The surface covered by the binder lay on the S1 motif domain of polyribonucleotide nucleotidyltransferase from Aster yellows witches'-broom phytoplasma. It centred on a strand bearing hydrophobic side chains and an arginine, bordered by loops with several basic residues. The binder was an antibody Fv, and its variants were each ranked against the current lead. All structures and effects described here came from computational prediction, and none was measured.

The target sequence was: GTCYQASILRFLSDKQGKMIGAVAQVCPGIEGLIHVNKMKFQKITDVLKIGETVLVKCTKINERGRIDFLLLPKK

The starting design was: VH: QVQLVQSGAEVKKPGASVKVSCKGSGYTFTRVLMHWVRQAPGQRLEWIGEIAVKNGDTKYNQKFKGRVTLTVDISASTAYMELSSLRSEDTAVYYCARIVNLDHFDIWGQGTLVTVSS VL: DVVMTQSPLSLPVTPGEPASISCRSSQSLDEEDIAPLLNWYLQKPGQSPQLLIYGASRRFSGVPDRFSGSGSGTDFTLKISRVEAEDVGVYYCMQSLQSPRTFGQGTKVEIK

A model of the two together, with the target as the first chain:
């Protein structure tokens, strides 16, 4: 539920090669995936860049421990 | 024209340290993750760690924690890997490699041979 | 650490013949919605590694279509439909789902 600052590290794609998210790091050892909302983005690399700091909110932790983030607006 | 150019070969004694440089050109240096990978003679590739060039955040393979330090000099477009307390089993070719988008290394440096012998 | 096991470790081939290399991971590389984070690299003699396949099955830009990758879960395969002399070298699979990133032992492909 808490908002965190995170750094964009790299991008991930689906099996068809479509970019579906960015890996973001809150601190060493704590990473999560920012999912692309199709209605929100045309191309995630036009919105996010490696090394960029963004604001995120944890929404889910899956069975393997992967953290899912929601990208929040910067204002 | 995109390239990663590494510093030259080094010969070191056990217990010493080595610092290998990796200069990037032909791309926006701050928009990558720089990774370091080594290969001992006849052995598999081994991941050492990564550094987010823009902010200096690092992640290390636990095997090397305490002995490896990754740094960047943004003004020189150069990343560095320093390995301390060298042992003979650290003899290897050390590579830098980058990630710019997807989770793969698209460009590698030419490699730097580090030889540790008494 | 995720252990990556390649077979065979040595693969002598005749030019024009197919080649197949297996890579097995100690843990599944599947994640919901994400291509398996499994890459294939070729290290030609005296050269740095070069990327061939990423996401288990996608060819990197400029890689000839005689190279193909497949697999999911713990079992992955790289195939070369017709080996050419320029294909000699050591092939490595690498997983990047879990830290540390880990490579297979390598498969040395050479002309017999």
């Amino acid at each position: 539920g808490t908002c965190y600052q995170a750094s964009i590290l790299r991008f991930l794609s689906d099996k068809q090669g479509k970019m579906i998210g960015a890996v973001a790091q809150v601190c060493p050892g704590i990473e999560g995936l920012i999912h692309v909302n199709k209605m929100k983005f045309q191309k995630i690399t036009d919105v996010l860049k490696i090394g960029e700091t963004v604001l995120v909110k944890c929404t889910k932790i899956n069975e393997r421990g992967r953290i899912d983030f929601l990208l929040l607006p910067k204002k | 024209q995109v390239q990663l150019v590494q510093s030259g070969a080094e010969v070191k004694k056990p217990g010493a340290s080595v610092k290998v440089s990796c200069k990037g050109s032909g791309y926006t240096f701050t928009r990558v993750l720089m990774h370091w990978v080594r290969q001992a003679p006849g052995q598999r590739l081994e991941w050492i760690g990564e550094i987010a060039v823009k902010n200096g955040d690092t992640k290390y393979n636990q095997k090397f924690k305490g002995r490896v330090t990754l740094t960047v000099d943004i003004s020189a477009s150069t990343a560095y890997m320093e390995l301390s307390s060298l042992r003979s089993e650290d003899t290897a070719v050390y590579y830098c490699a980058r990630i710019v988008n997807l989770d793969h290394f698209d460009i590698w440096g030419q490699g730097t041979l580090v030889t540790v012998s008494s | 650490d995720v252990v990556m096991t390649q077979s065979p470790l040595s693969l002598p081939v005749t030019p024009g013949e197919p080649a197949s290399i297996s890579c097995r991971s100690s843990q599944s590389l599947d994640e919901e919605d994400i291509a398996p984070l499994l890459n294939w690299y070729l290290q030609k003699p005296g050269q740095s590694p070069q990327l061939l396949i990423y996401g288990a099955s996608r060819r990197f830009s400029g890689v000839p279509d005689r190279f193909s990758g497949s697999g999911s879960g713990t079992d992955f395969t790289l195939k070369i439909s017709r080996v050419e002399a320029e294909d000699v070298g050591v092939y490595y699979c690498m997983q990047s789902l879990q830290s540390p990133r880990t490579f297979g032992q390598g498969t040395k492909v050479e002309i017999k």

Residues were numbered sequentially along each chain, with H: and L: marking the binder's heavy and light chains and target residues left unprefixed. In the starting model, CDR-H3 lay along the central strand, where H:Asn101 and H:Asp103 formed backbone hydrogen bonds with Phe11. H:Asp103 also made a salt bridge with Arg10, and H:Leu102 rested against Phe11, Leu12 and Met19. In CDR-L1, L:Glu31 paired with Arg64 and Arg66.

The first candidate, H:Thr30→Ser in CDR-H1, was predicted to render the binder about as potent as the starting design. Threonine had only grazed Ile50, and serine made no lasting contact, so the lost methyl group apparently contributed little. The starting design remained the current lead.

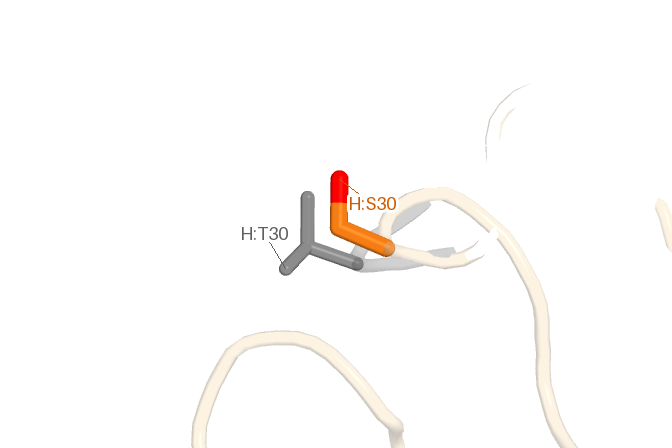
H:Thr30→Ser, with the old side chain gray and the new one orange; target residues, blue in the close-ups, were too distant to be drawn here. Only one of the repeated predictions is pictured each time, with dashes for its possible hydrogen bonds; only those that persist from model to model count as bonds in the text.

Relative to the current lead, a candidate combining H:Val32→Met, H:Asn101→Val and L:Arg58→Ser was predicted to bind worse. H:Val32 had brushed Ile50, H:Asn101 had engaged Phe11 and Met19, and L:Arg58 in CDR-L2 had hydrogen-bonded to the Gln16 backbone while lying against Gly17. The new complex could not be modelled reliably, and no single substitution could be blamed.

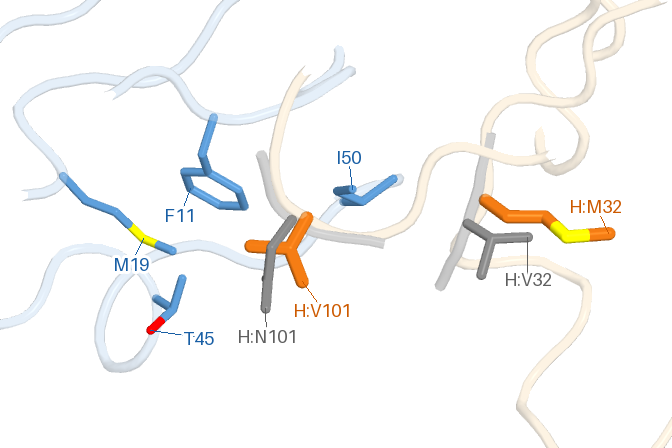
H:Asn101→Val and H:Val32→Met, shown with Phe11, Met19, Thr45 and Ile50.

Carrying L:Ala35→Asn, the Fv was expected to be a weaker binder than the current lead. This CDR-L1 alanine had shared a backbone hydrogen bond with Ser13 and packed against Lys15, whereas the variant had no dependable placement. So close an approach of the two backbones may have left little room for a larger, polar side chain.

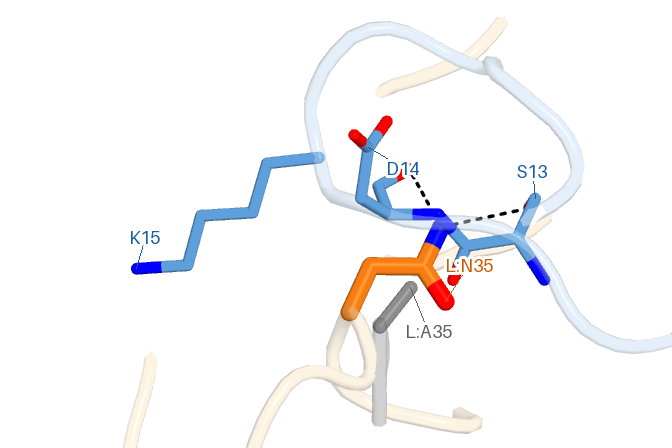
L:Ala35→Asn beside Ser13, Asp14 and Lys15.

According to the model, H:Glu50→Asp, H:Asn101→Tyr and L:Ser96→Asn together probably lowered affinity. H:Glu50 in CDR-H2 had scarcely reached Leu9, and L:Ser96 in CDR-L3 had no regular partner. A bulky ring at the position paired with Phe11 was therefore a plausible cause, but it was not tested alone, and the resulting structure was too uncertain to interpret.

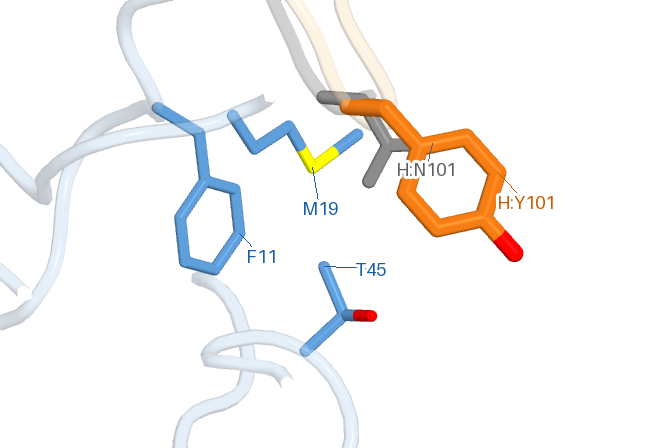
H:Asn101→Tyr, shown with Phe11, Met19 and Thr45.

In the prediction, H:Leu33→Glu left the Fv binding less tightly. The CDR-H1 leucine had covered Leu9 and Ile50, and with glutamate no convincing binding mode emerged. Placing a carboxylate on this hydrophobic patch presumably cost both nonpolar contact and hydration.

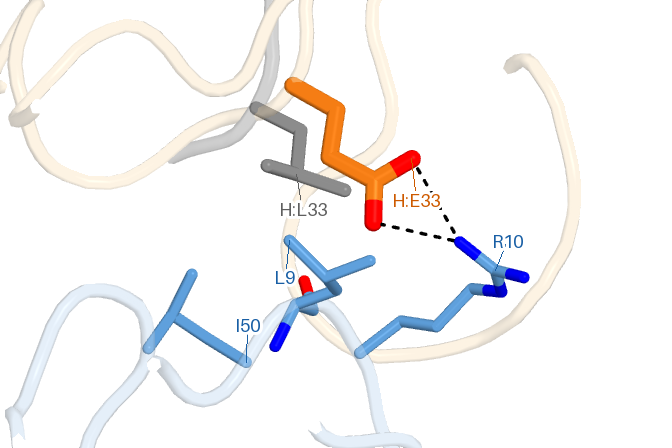
H:Leu33→Glu near Leu9, Arg10 and Ile50.

The H:Thr30→Met variant roughly kept its computed affinity. Methionine, like threonine, only skimmed Ile50, and a new contact elsewhere, between L:Ala35 and Asp14, brought no evident benefit. Together with the serine result, this suggested a tolerant position at the rim. The current lead was still the starting design.

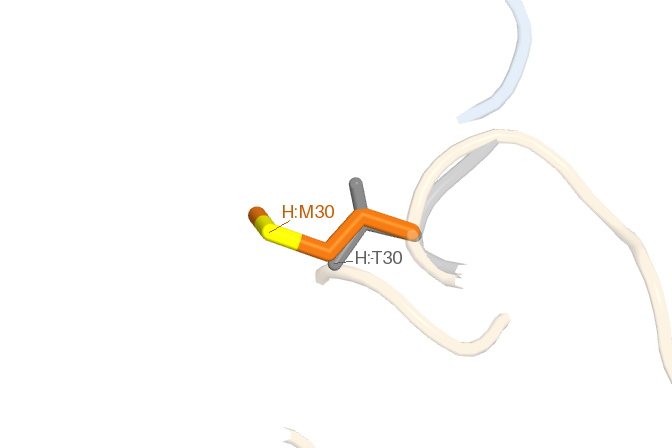
H:Thr30→Met, with no target residue near enough to be drawn.

H:Val100→Glu in CDR-H3 was predicted to render the binder more potent than the current lead, and it was carried forward. Both side chains made only glancing contact with Ile50, so the contacts did not explain the gain. A negative charge may have suited the generally basic surface, although no new salt bridge appeared.

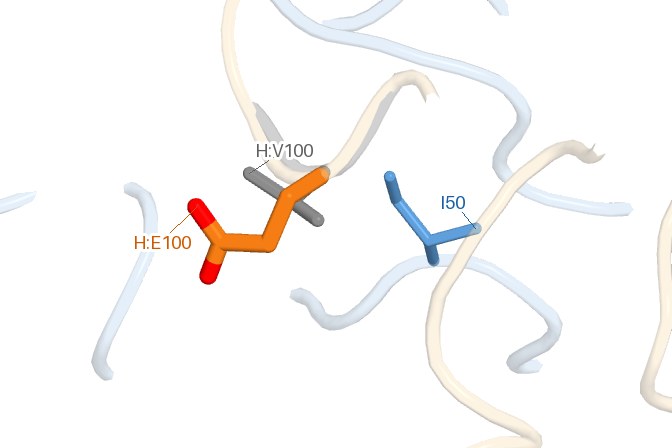
H:Val100→Glu, shown with Ile50.

The combination of H:Ile99→Leu, H:Asn101→Gly and L:Arg58→Asn was modelled as binding better than the current lead, which it replaced. Leucine preserved the packing against Arg10, and glycine kept the hydrogen bond to Phe11, which required no side chain. L:Asn58 gave up the arginine's bond to Gln16 and lay loosely along Ser13 to Gly17. Elsewhere, H:Leu102 gained contact with Ser13, H:Asp103 with Leu12, and L:Asp33 with His35. Glycine's flexibility might have let CDR-H3 settle closer, but the gain could be assigned only to the set.

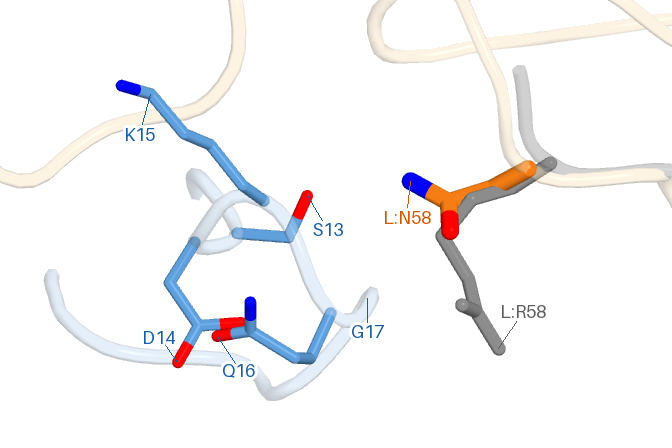
L:Arg58→Asn alongside the target segment from Ser13 to Gly17.

With H:Arg31→Ser, H:Glu100→Lys and L:Pro36→Ser, the Fv was predicted to be a weaker binder than the current lead. H:Ser31 lost the arginine's packing against Lys49, H:Lys100 stayed at the fringe of Ile50, and neither L:Pro36 nor its replacement held a stable contact. H:Asn55 gained packing and a hydrogen bond at Gly51, while L:Asp33 parted from His35. Reversing the charge at H:100 would fit a preference for acid there, though the lost packing could equally have mattered.

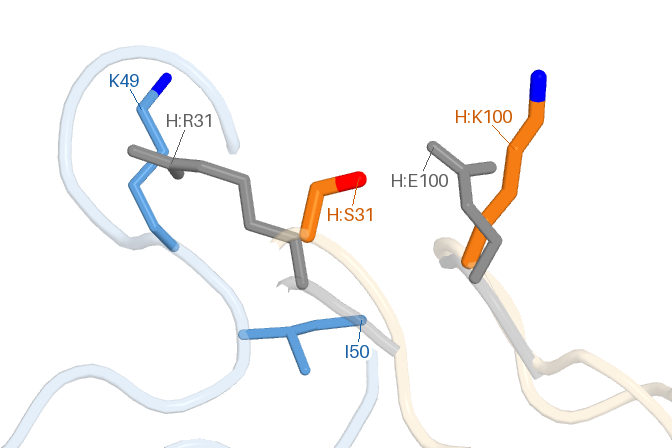
H:Arg31→Ser and H:Glu100→Lys, shown with Lys49 and Ile50.

Together, H:Leu99→Trp, H:Asp103→Thr and L:Ala35→Gln sharply lowered the modelled affinity, and no trustworthy complex was obtained. Threonine could not reproduce the aspartate's salt bridge with Arg10, tryptophan added bulk where leucine had met that same arginine, and glutamine enlarged the residue bonded to Ser13. Any of these could have disturbed the grip on the central strand.

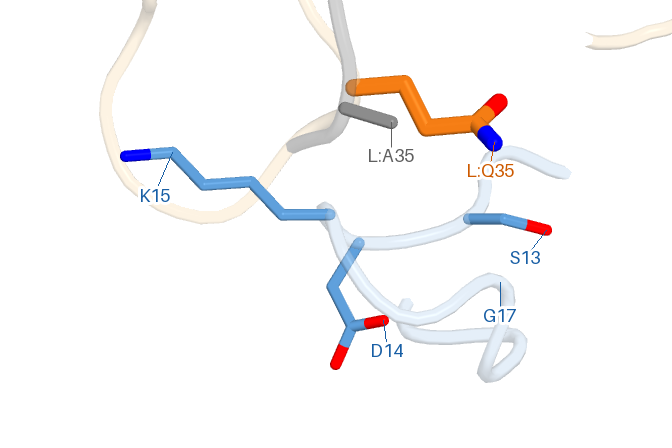
L:Ala35→Gln near Ser13, Asp14, Lys15 and Gly17.

H:Ala52→Leu was expected to leave the Fv binding more tightly, and this candidate became the current lead. The CDR-H2 alanine had made no consistent contact, whereas leucine reached Leu9 and Gly51. The longer nonpolar side chain probably filled vacant space beside the hydrophobic patch already engaged by H:Leu33.

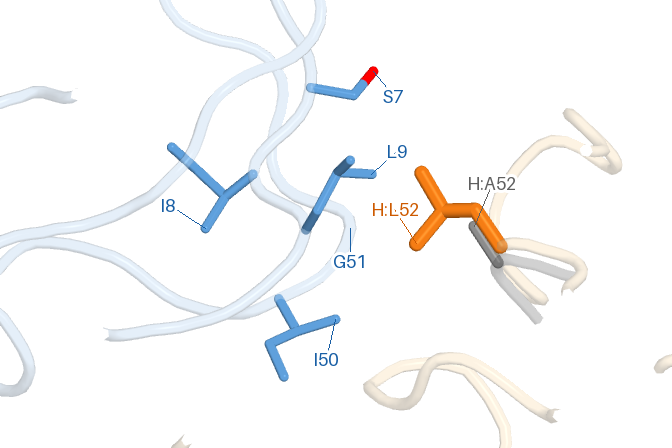
H:Ala52→Leu, shown with Ser7, Ile8, Leu9, Ile50 and Gly51.

The L:Ser28→His variant retained about the same predicted affinity and was not adopted. This CDR-L1 position hydrogen-bonded to Arg64 through its backbone, which histidine could also supply. Packing of L:Glu31 against Arg66 and of L:Leu37 against Leu12 was lost, as was a backbone hydrogen bond from L:Glu32 to Arg66, without apparent cost.

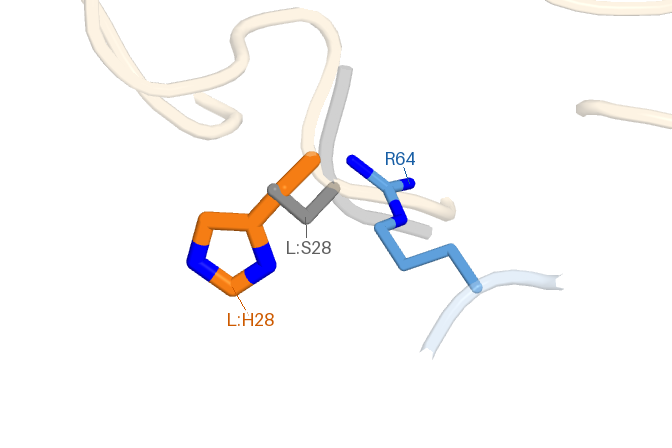
L:Ser28→His beside Arg64.

H:Arg31→Lys, H:Gly101→Glu and L:Ile34→Met were jointly predicted to make the binder less potent than the current lead. Lysine touched Lys49 more lightly than arginine had. Glutamate kept the backbone bond to Phe11 and added contacts with Met19 and Thr45, and methionine lay against Leu12 and Ile20 as isoleucine had, although L:Leu37 lost Leu12. Looser packing or a charge beside nonpolar Met19 may have outweighed the added contacts, but the causes could not be separated.

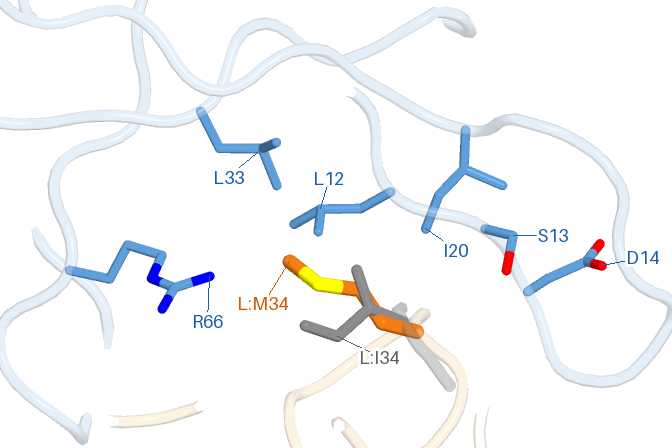
L:Ile34→Met among target residues including Leu12, Ile20, Leu33 and Arg66.

Compared with the current lead, a candidate bearing H:Val32→Ile, L:Ile34→His and L:Asn58→Glu was computed to bind far worse. H:Val32 had been marginal to Ile50, L:Ile34 had rested on Leu12 and Ile20, and L:Asn58 had by then formed a hydrogen bond to the Gly17 backbone. A polar ring on the hydrophobic patch, or a carboxylate in place of the amide, might have been disruptive. Both explanations remained tentative because the variant could not be positioned with confidence.

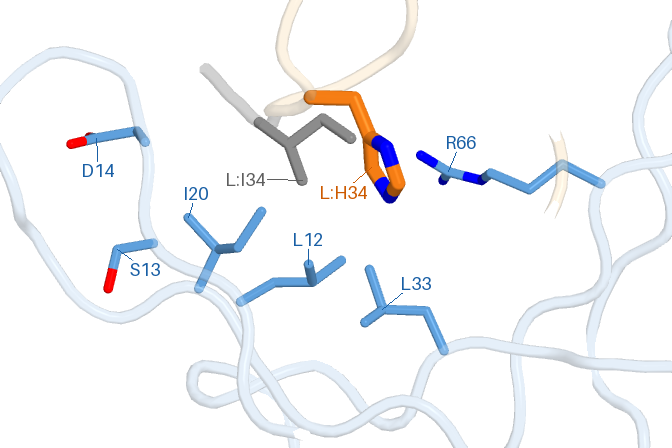
L:Ile34→His, with Leu12, Ile20, Leu33 and Arg66 among the residues drawn.

Carrying L:Ser28→Asp, the Fv was predicted to bind much like the current lead, which was retained. Aspartate kept the backbone hydrogen bond to Arg64 and added a salt bridge with it. If the pair was exposed to solvent, its attraction may have been offset by lost hydration, consistent with the similar outcomes for serine, histidine and aspartate.

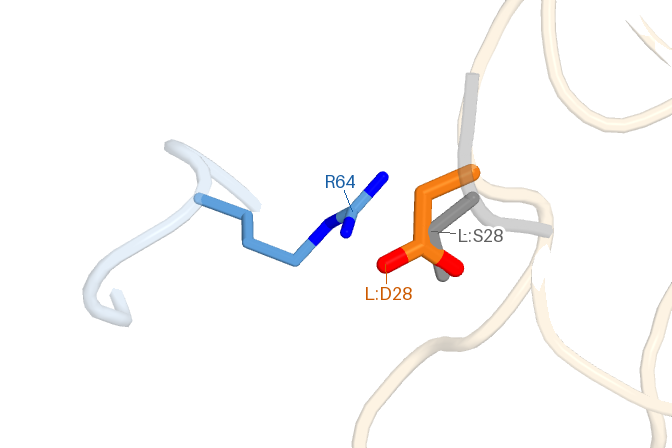
L:Ser28→Asp beside Arg64.

The best design overall was the candidate that introduced H:Ala52→Leu, which also carried H:Ile99→Leu, H:Val100→Glu, H:Asn101→Gly and L:Arg58→Asn. It was predicted to bind far better than the starting design, and its interface was modelled with confidence.

Its sequence was: VH: QVQLVQSGAEVKKPGASVKVSCKGSGYTFTRVLMHWVRQAPGQRLEWIGEILVKNGDTKYNQKFKGRVTLTVDISASTAYMELSSLRSEDTAVYYCARLEGLDHFDIWGQGTLVTVSS VL: DVVMTQSPLSLPVTPGEPASISCRSSQSLDEEDIAPLLNWYLQKPGQSPQLLIYGASNRFSGVPDRFSGSGSGTDFTLKISRVEAEDVGVYYCMQSLQSPRTFGQGTKVEIK

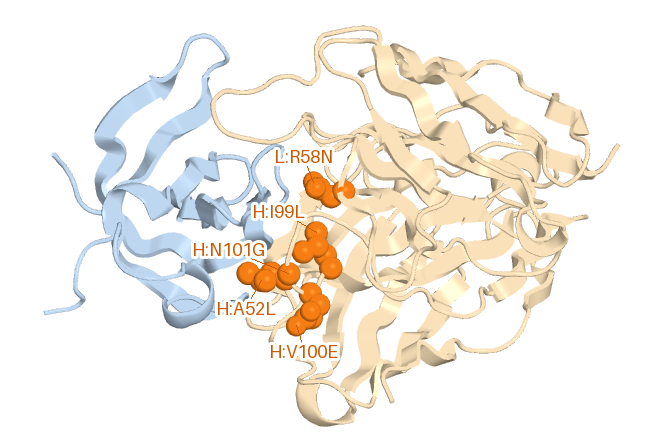
The whole final complex, with the target pale blue, the binder pale orange and the side chains that differed from the start as orange spheres.

Overall, the predictions favored a binder that paired its backbone with Phe11 through H:Gly101 and H:Asp103, and with Ser13 through a small residue, L:Ala35. Around these bonds they favored aliphatic side chains: H:Leu33 and H:Leu52 on Leu9, H:Leu99 on Arg10, H:Leu102 across Phe11, Leu12 and Met19, and L:Ile34 on Leu12 and Ile20. The preferred design met the basic surface with acids, setting H:Asp103 against Arg10, L:Glu31 against Arg64 and Arg66, and L:Glu32 against Lys60 and Arg66, although none of these pairs was tested in isolation. Glutamate was also preferred to valine at H:100, while the substitutions tried at H:30 and L:28 made little difference. The predictions argued against an acid at H:33 and a larger polar residue at L:35. Less certainly, since the evidence came from combined substitutions, they disfavored valine, tyrosine or glutamate at H:101, tryptophan at H:99, and the replacement of H:Arg31, H:Asp103 or L:Ile34.